The target was a DUF3987 domain-containing protein from Aeromonas salmonicida.

Target sequence: MRTCLTLSPEAAAKWHTEYNRIELMCGQTGSLREYRDYASKQLEHVARIAGVLEAFVTGNVVISEHTMHAAIQLASYYLDSFIHLMADDTLPEEMEDELELEKWLHKNHCRFNFKSIPKNYIRQHGPNRLRNSQRLTRTLERLQMKGKVQVYKTGKTWHVHISHNNGIVPGI

Starting nanobody, numbered sequentially: QVQLVESGGGLVQPRGSLRLSCAASGFVFLINEVSWYRQAPGKEREMVSTIHIFLGKINYSDSVKGRFTISRDNAKNTVYLHMNSLKPEDTAVYYCNAETMSDNPWGQGTQVTVSS

Structure prediction before any mutation:
């Protein structure tokens, strides 16, 4: 391997910014600490993607800022997809919790005129196995990540809404 | 596991403008509300602006109404704080915060300095 691809100054600045962002997320309080092994390789993935994109599309050996941006976008998409997939690692009991909650919600949504159901109402009157605040929260989070429900807060009350067909929640 | 990263801070002259960005990643579907806070030296962290992700409701503190605008770009999972007519009193570290059912993660902050 005699010839190396190089980064333009602008591409290097973007790479360093992304490196610092990922390193902060892998810290003790960072949300990627549980996925540190995968996240620590993120910048290697970015560099490989950027190299392939520049060489394939333009034939250049100097990676441009535009190509680095595209590589960061792609690598971030795959990292997010991987984390989302790993969060779907549901144990049999957790799968039963999700099934019970979803069935209960569909059975009871008419009581609330097909609108949202207060989370506290579910904790008090929902499936017996979910009458625990933390267990209910975790089950709702799993259903929300799967697009089955939408949870939101108004005032001081959390509400649970059964998602429509596409289940897409507006991004941040 | 939602991660927030602020950017866009810097040094700006009075009456200048600046745009801060709060990029969210991870399980962004869990976010109910994104808020901007700021903390000046020796002072407590104070709310600047909020945006409710699902309902779209926006709030501003009285000290920034009419000068700051919060907005979002759903395609980029990013919330912006457009700061206009900046004053020396706006000098602070600006933080974004997300509200979920289980936690309220913070970003690391970005410094904004308004000086003549």
């Amino acid at each position: 391997m005699r010839t190396c691809l190089t980064l333009s100054p602008e591409a290097a600045a973007k790479w360093h910014t992304e490196y610092n962002r990922i390193e902060l997320m892998c810290g003790q309080t960072g949300s990627l600490r549980e996925y540190r092994d995968y996240a620590s390789k993120q910048l290697e993935h970015v560099a490989r993607i950027a190299g392939v994109l520049e060489a394939f599309v333009t034939g250049n050996v100097v990676i441009s800022e535009h190509t680095m941006h595209a590589a960061i976008q792609l690598a971030s998409y795959y990292l997010d997809s991987f984390i989302h997939l790993m969060a779907d690692d549901t144990l049999p009991e957790e799968m039963e919790d999700e099934l019970e909650l979803e069935k209960w919600l569909h059975k009871n949504h008419c009581r609330f005129n097909f609108k949202s159901i207060p989370k506290n109402y579910i904790r008090q009157h929902g499936p017996n196995r979910l009458r625990n605040s933390q267990r209910l929260t975790r089950t709702l989070e799993r259903l929300q990540m799967k697009g089955k429900v939408q949870v939101y807060k108004t005032g001081k009350t959390w509400h649970v809404h059964i998602s429509h067909n596409n289940g897409i929640v507006p991004g941040i | 596991q939602v991660q927030l990263v602020e950017s866009g801070g810097g040094l700006v002259q009075p009456r200048g403008s600046l745009r801060l960005s709060c990029a969210a990643s991870g399980f962004v579907f869990l976010i109910n509300e994104v808020s901007w806070y700021r903390q000046a030296p020796g002072k407590e962290r104070e709310m600047v602006s909020t945006i409710h992700i699902f309902l779209g409701k926006i709030n501003y503190s009285d000290s920034v109404k009419g000068r700051f605008t919060i907005s979002r770009d759903n395609a980029k999972n990013t919330v912006y704080l457009h700061m206009n007519s900046l004053k020396p009193e706006d000098t602070a570290v600006y933080y974004c915060n997300a509200e979920t059912m289980s936690d309220n993660p913070w970003g690391q902050g970005t410094q904004v300095t308004v000086s003549s």

Nothing was tested experimentally; all structures and effects on binding are model predictions.

## Variant 1

N32G removed a CDR1 side chain lying against target Y152, K153 and W158 and hydrogen-bonded to the K153 backbone. S102E replaced a CDR3 serine hydrogen-bonded to target E141. The predicted effect on affinity was strongly detrimental, and no reliable pose emerged. Glycine cannot supply asparagine's side-chain bond, and glutamate may have repelled E141.

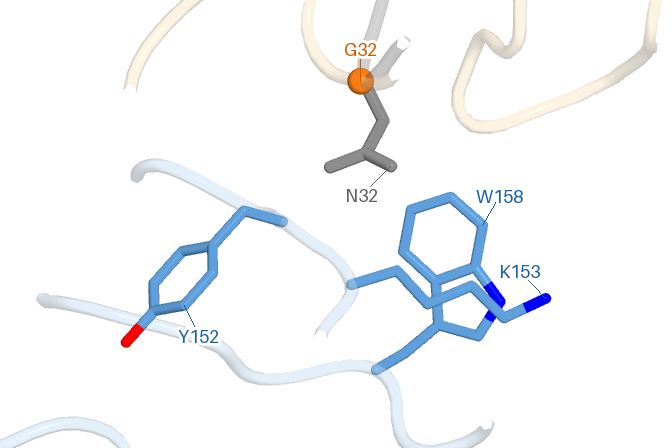
N32G overlaid on the earlier pose near target Y152, K153 and W158, with the old side chain gray, the new orange and the target blue. Each close-up shows one of several predicted models, with close polar atoms joined by dashes; the text follows the consensus of the predictions, so the two can differ.

## Variant 2

K57E altered a CDR2 residue without steady target contact, and M101L replaced a CDR3 methionine nestled among target K119, T137, L140, E141, V151 and W158. Swapped into the baseline, the pair impaired predicted binding. The complex could not be placed confidently. Branched leucine may have fitted less well than flexible methionine, although the charge reversal could also have contributed.

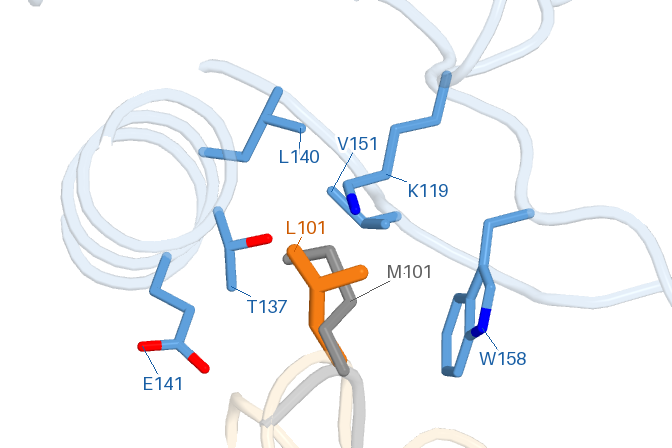
M101L among target K119, T137, L140, E141, V151 and W158.

## Variant 3

N32F replaced the asparagine bonded to the target's K153 backbone, and F54D replaced a CDR2 ring resting on target Q150 and Y152. With both in place, the target was predicted to be engaged far worse than by the baseline. The pose was uncertain, but losing both a hydrogen-bonding amide and an aromatic surface was a plausible cause.

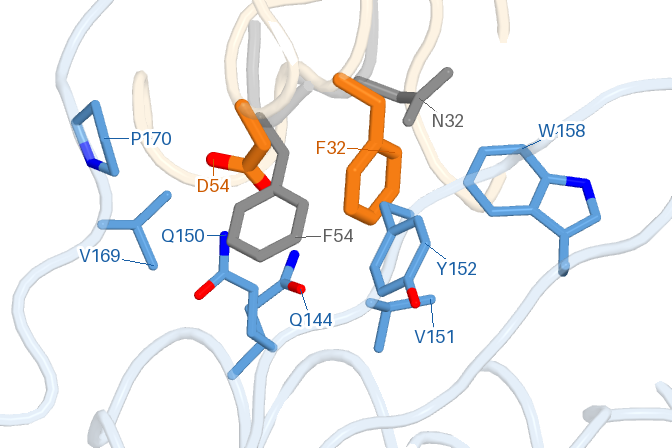
N32F and F54D overlaid on the earlier pose near target Q150, Y152 and W158.

## Variant 4

L30I altered a CDR1 leucine touching target E141, Q144 and M145. In CDR2, H52Y replaced a histidine that met target Y152 and bonded to the K153 backbone, and F54M replaced the ring against Q150 and Y152. The expected effect on affinity was strongly detrimental. Without a dependable pose, the loss could not be traced to any one replacement.

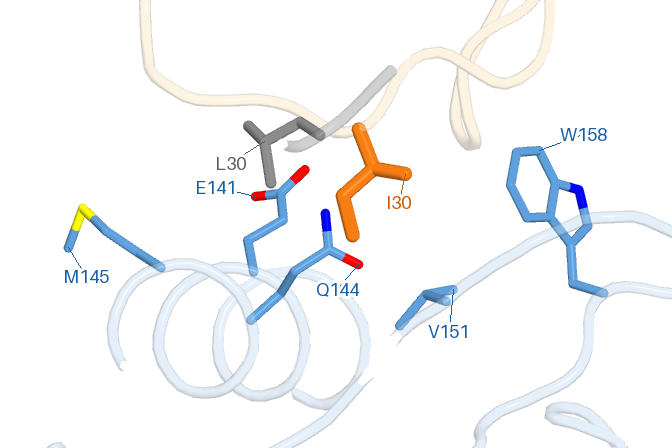
L30I near target E141, Q144 and M145.

## Variant 5

F27Y added a hydroxyl to a CDR1 ring touching target M145, and H52Q replaced the histidine at target Y152 and K153. These changes boosted predicted binding, and the variant became the baseline. Y27 lay against target L24, while Q52 kept the K153 backbone bond without touching Y152. Glutamine's amide apparently substituted for histidine as a bonding partner, but the contacts did not clearly explain the gain.

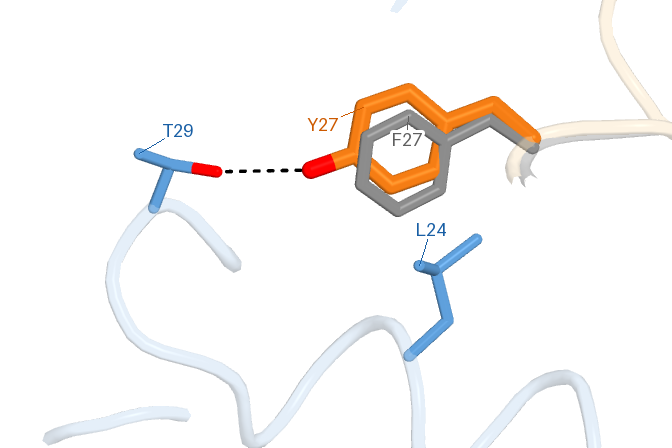
F27Y near target L24 and T29, with the old binder overlaid on the new pose.

## Variant 6

F29L and L30I altered CDR1 neighbors that now touched target T17 and E141, respectively. With this pair, modelled engagement was far worse than the baseline's. L29 only grazed target E141 and Q144, while I30 met L140, E141 and V151. The pose shifted, and binder Q52 lost its K153 bond. Isoleucine, which branches close to the backbone, may have repositioned the loop.

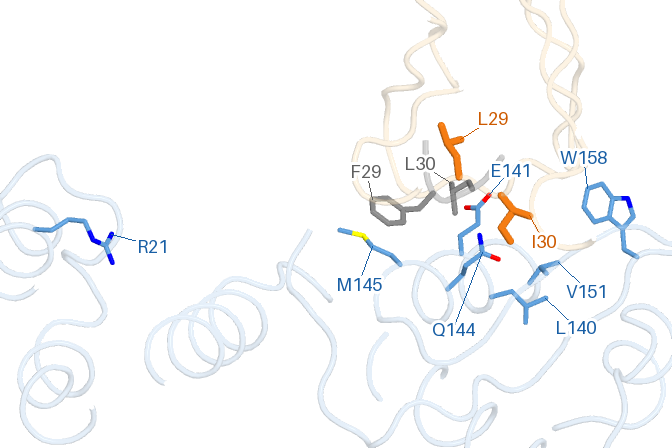
L30I and F29L near target L140, E141, Q144 and V151.

## Variant 7

L30R replaced the leucine beside target E141, and L55Q replaced a CDR2 leucine against target Y152. The predicted effect on affinity was beneficial, and both were carried forward. R30 formed a salt bridge with E141, and Q55 retained the Y152 contact. Binder F29 gained target Q144 and M145, and framework N74 bonded to the target's G171 backbone, although Q52 lost its K153 bond. Charge pairing probably helped, but was not isolated.

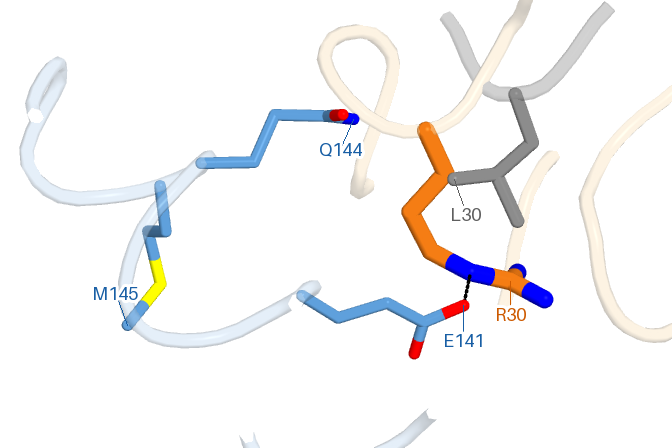
L30R near target E141, Q144 and M145.

## Variant 8

F29W enlarged a residue that touched target E141, Q144 and M145 and bonded to Q144 through its backbone. I31L altered the CDR1 contact with target I172, and T100Y replaced a CDR3 threonine grazing target W158. Together they greatly impaired predicted binding. W29 lost Q144, L31 lost I172, and Y100 made only marginal contact. The added bulk may have driven the accompanying pose shift, which broke bonds from framework N74 and N77 to the target's C-terminal tail.

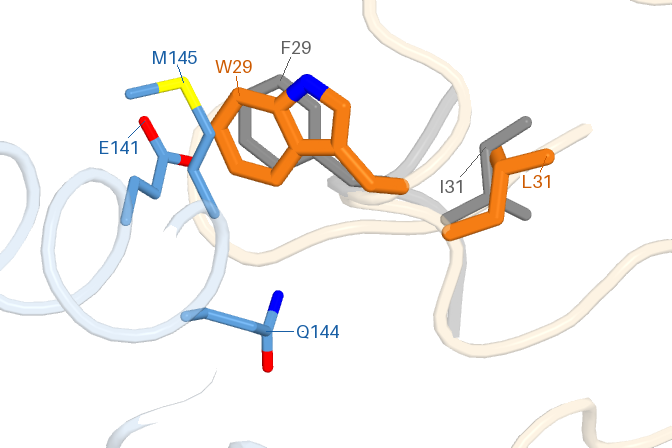
F29W and I31L near target E141, Q144 and M145, with the old binder overlaid on the new pose.

## Variant 9

F29W, at the target's Q144 contact, was combined with R30Y, at the E141 salt bridge, and Q55K, beside Y152. The target was predicted to be engaged far worse than by the baseline. W29 touched target Q144, M145 and V169 but lacked the backbone bond. Y30 and K55 stayed against E141 and Y152, without the salt bridge. Both W29 variants lost the Q144 bond, suggesting that tryptophan suited this site poorly.

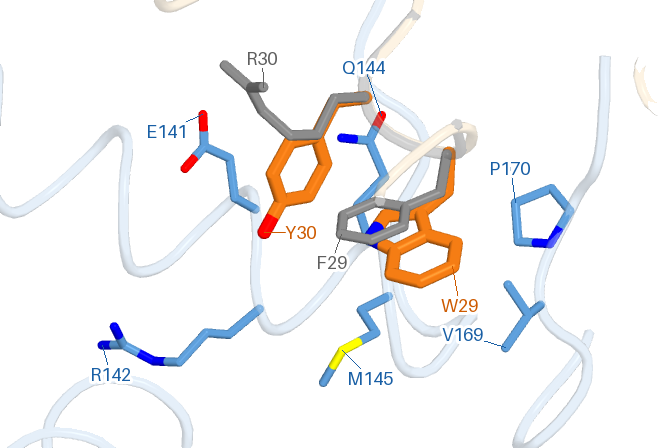
F29W and R30Y near target E141, Q144, M145 and V169.

## Variant 10

F54R and Q55W replaced CDR2 residues against target Y152, with F54 also touching Q150. M101H replaced the methionine in the site bounded by target K119, L140 and W158. The computed effect on affinity was strongly detrimental, with no trustworthy pose. A rigid histidine may have fitted that site badly, though either CDR2 replacement could have been responsible.

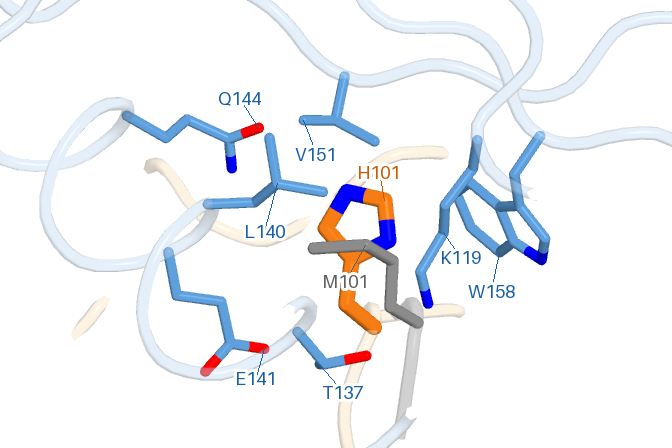
M101H overlaid on the earlier pose near target K119, T137, L140, E141 and W158.

## Variant 11

R30L reverted the arginine paired with target E141, and M101L again replaced the methionine between target K119 and W158. In the baseline, these changes severely impaired predicted binding. L30 touched target E141, Q144 and M145, and L101 kept methionine's partners. The salt bridge and the framework bonds to target G171 and I172 disappeared, but the local contacts did not readily explain so large a loss.

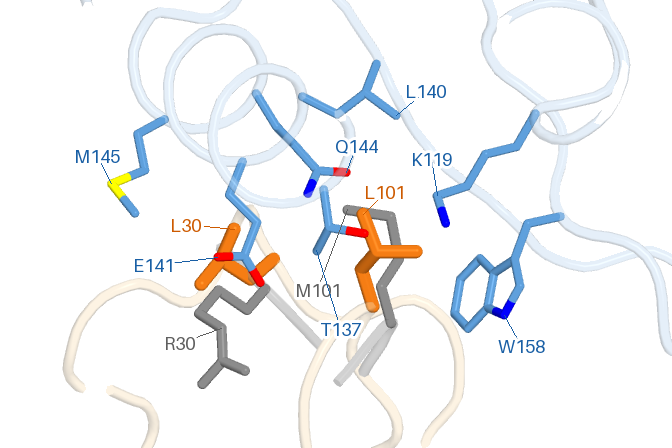
M101L and R30L near target K119, L140, E141, Q144, M145 and W158.

## Variant 12

F29S shortened the residue against target E141, Q144 and M145. It came with R30L, at the E141 salt bridge, and M101Q, in the site between target K119 and W158. Modelled engagement was better than the baseline's, and all three were retained.

S29 kept the backbone bond to target Q144, added a side-chain bond to that residue's backbone and touched P170. Q101 bonded to target K119 and Q144 while lying against T137, V151 and W158, so its unbranched, polar-tipped side chain appeared to suit this partly polar site. L30 again covered E141, Q144 and M145. Because variant 11 shared R30L, the difference lay in S29, Q101 or both.

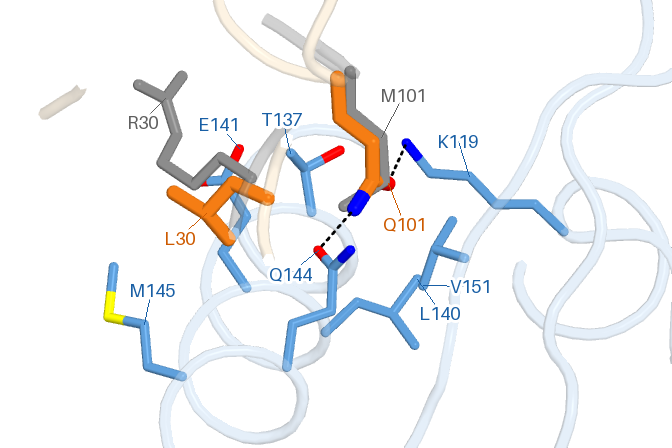
M101Q and R30L near target K119, T137, E141, Q144 and M145.

## Variant 13

E99R replaced a CDR3 glutamate that formed a salt bridge with target K153 and touched W158. S102H replaced the serine now bonded to target E141 through both backbone and side chain. The predicted effect on affinity was strongly detrimental. R99 put a positive charge near K153, probably repelling it, while H102 touched target T137 and kept only the side-chain bond to E141. The pose shifted, and binder N32 lost its K153 bond.

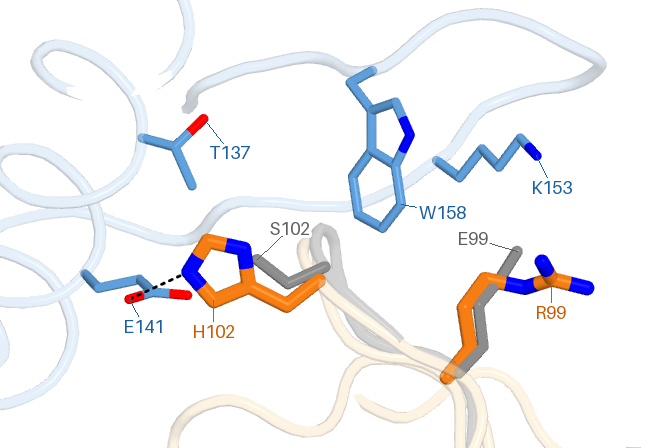
S102H and E99R near target T137, E141, K153 and W158, with the old binder overlaid on the new pose.

## Variant 14

N32W replaced the asparagine at target Y152, K153 and W158, and S102Y replaced the serine bonded to target E141. Introduced into the baseline, they greatly impaired predicted binding. No convincing pose was obtained. Both sites probably preferred compact hydrogen-bonding residues to large rings, consistent with the earlier variants at these positions.

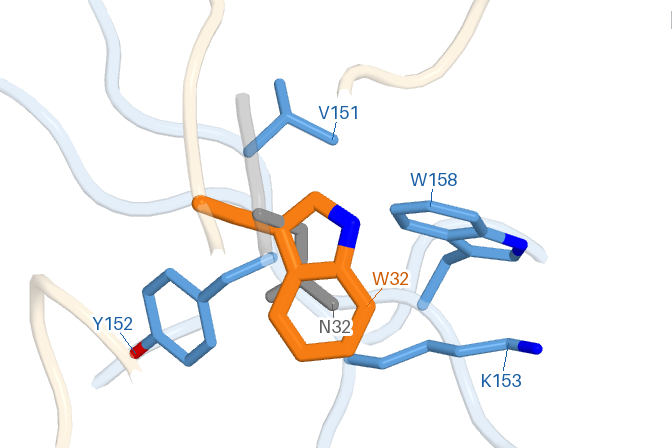
N32W near target V151, Y152, K153 and W158.

## Variant 15

E99Y replaced the partner of target K153, and S102Y again replaced that of target E141. With these in place, expected engagement was far worse than the baseline's, and the binder's placement was unresolved. Tyrosine could not reproduce the salt bridge and may have crowded E141.

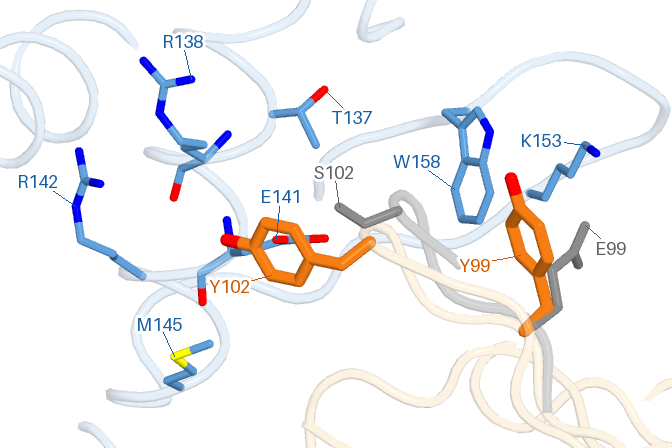
E99Y and S102Y overlaid on the earlier pose near target E141, K153 and W158.

## Variant 16

Y27F removed the hydroxyl from a ring now against target M145, and F54P replaced the ring spanning target Q150, Y152 and H161. The predicted effect on affinity was detrimental. F27 still touched M145, whereas P54 reached only Y152, and binder Q55 lost that contact. The smaller covered surface suggested proline as the likelier cause.

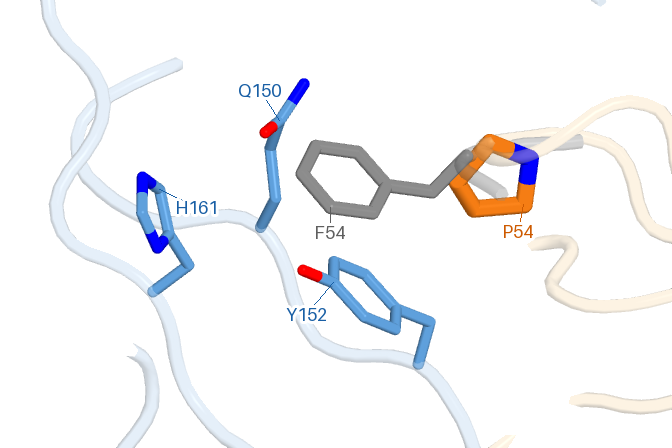
F54P near target Q150, Y152 and H161.

## Final design and target preferences

Variant 12 was the best design overall, with a confidently modelled interface and far better predicted binding than the start. It carried F27Y, F29S, H52Q, L55Q and M101Q, with position 30 restored to leucine.

Final sequence: QVQLVESGGGLVQPRGSLRLSCAASGYVSLINEVSWYRQAPGKEREMVSTIQIFQGKINYSDSVKGRFTISRDNAKNTVYLHMNSLKPEDTAVYYCNAETQSDNPWGQGTQVTVSS

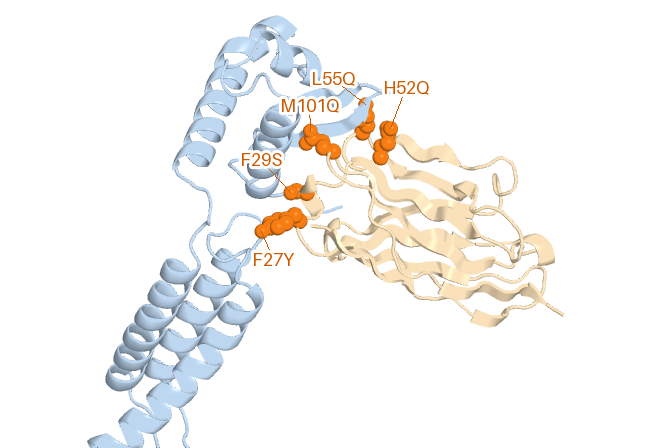
The final complex, with the target pale blue, the binder pale orange and side chains differing from the start as orange spheres.

Along the target's helical face, the predictions favored small polar residues at binder positions 29 and 102, bonding to Q144 and E141, and a flexible glutamine at 101, reaching K119 and Q144. Binder Y27 and L30 covered target M145, although arginine at 30 also appeared in an improved variant.

On the target's strands, they favored asparagine at binder position 32 for the K153 backbone, glutamate at 99 for its charge, an aromatic ring at 54 across Q150, Y152 and H161, and glutamine at 55 bonding to T154. Binder I31, I53, N74 and N77 held the target's terminal I172.

The predictions disfavored tryptophan at binder position 29, isoleucine at 30, leucine or histidine at 101, large rings at 32 or 102, loss of the aromatic ring at 54, and like charges facing target K153 or E141. Because every variant combined replacements, these individual preferences remained inferences.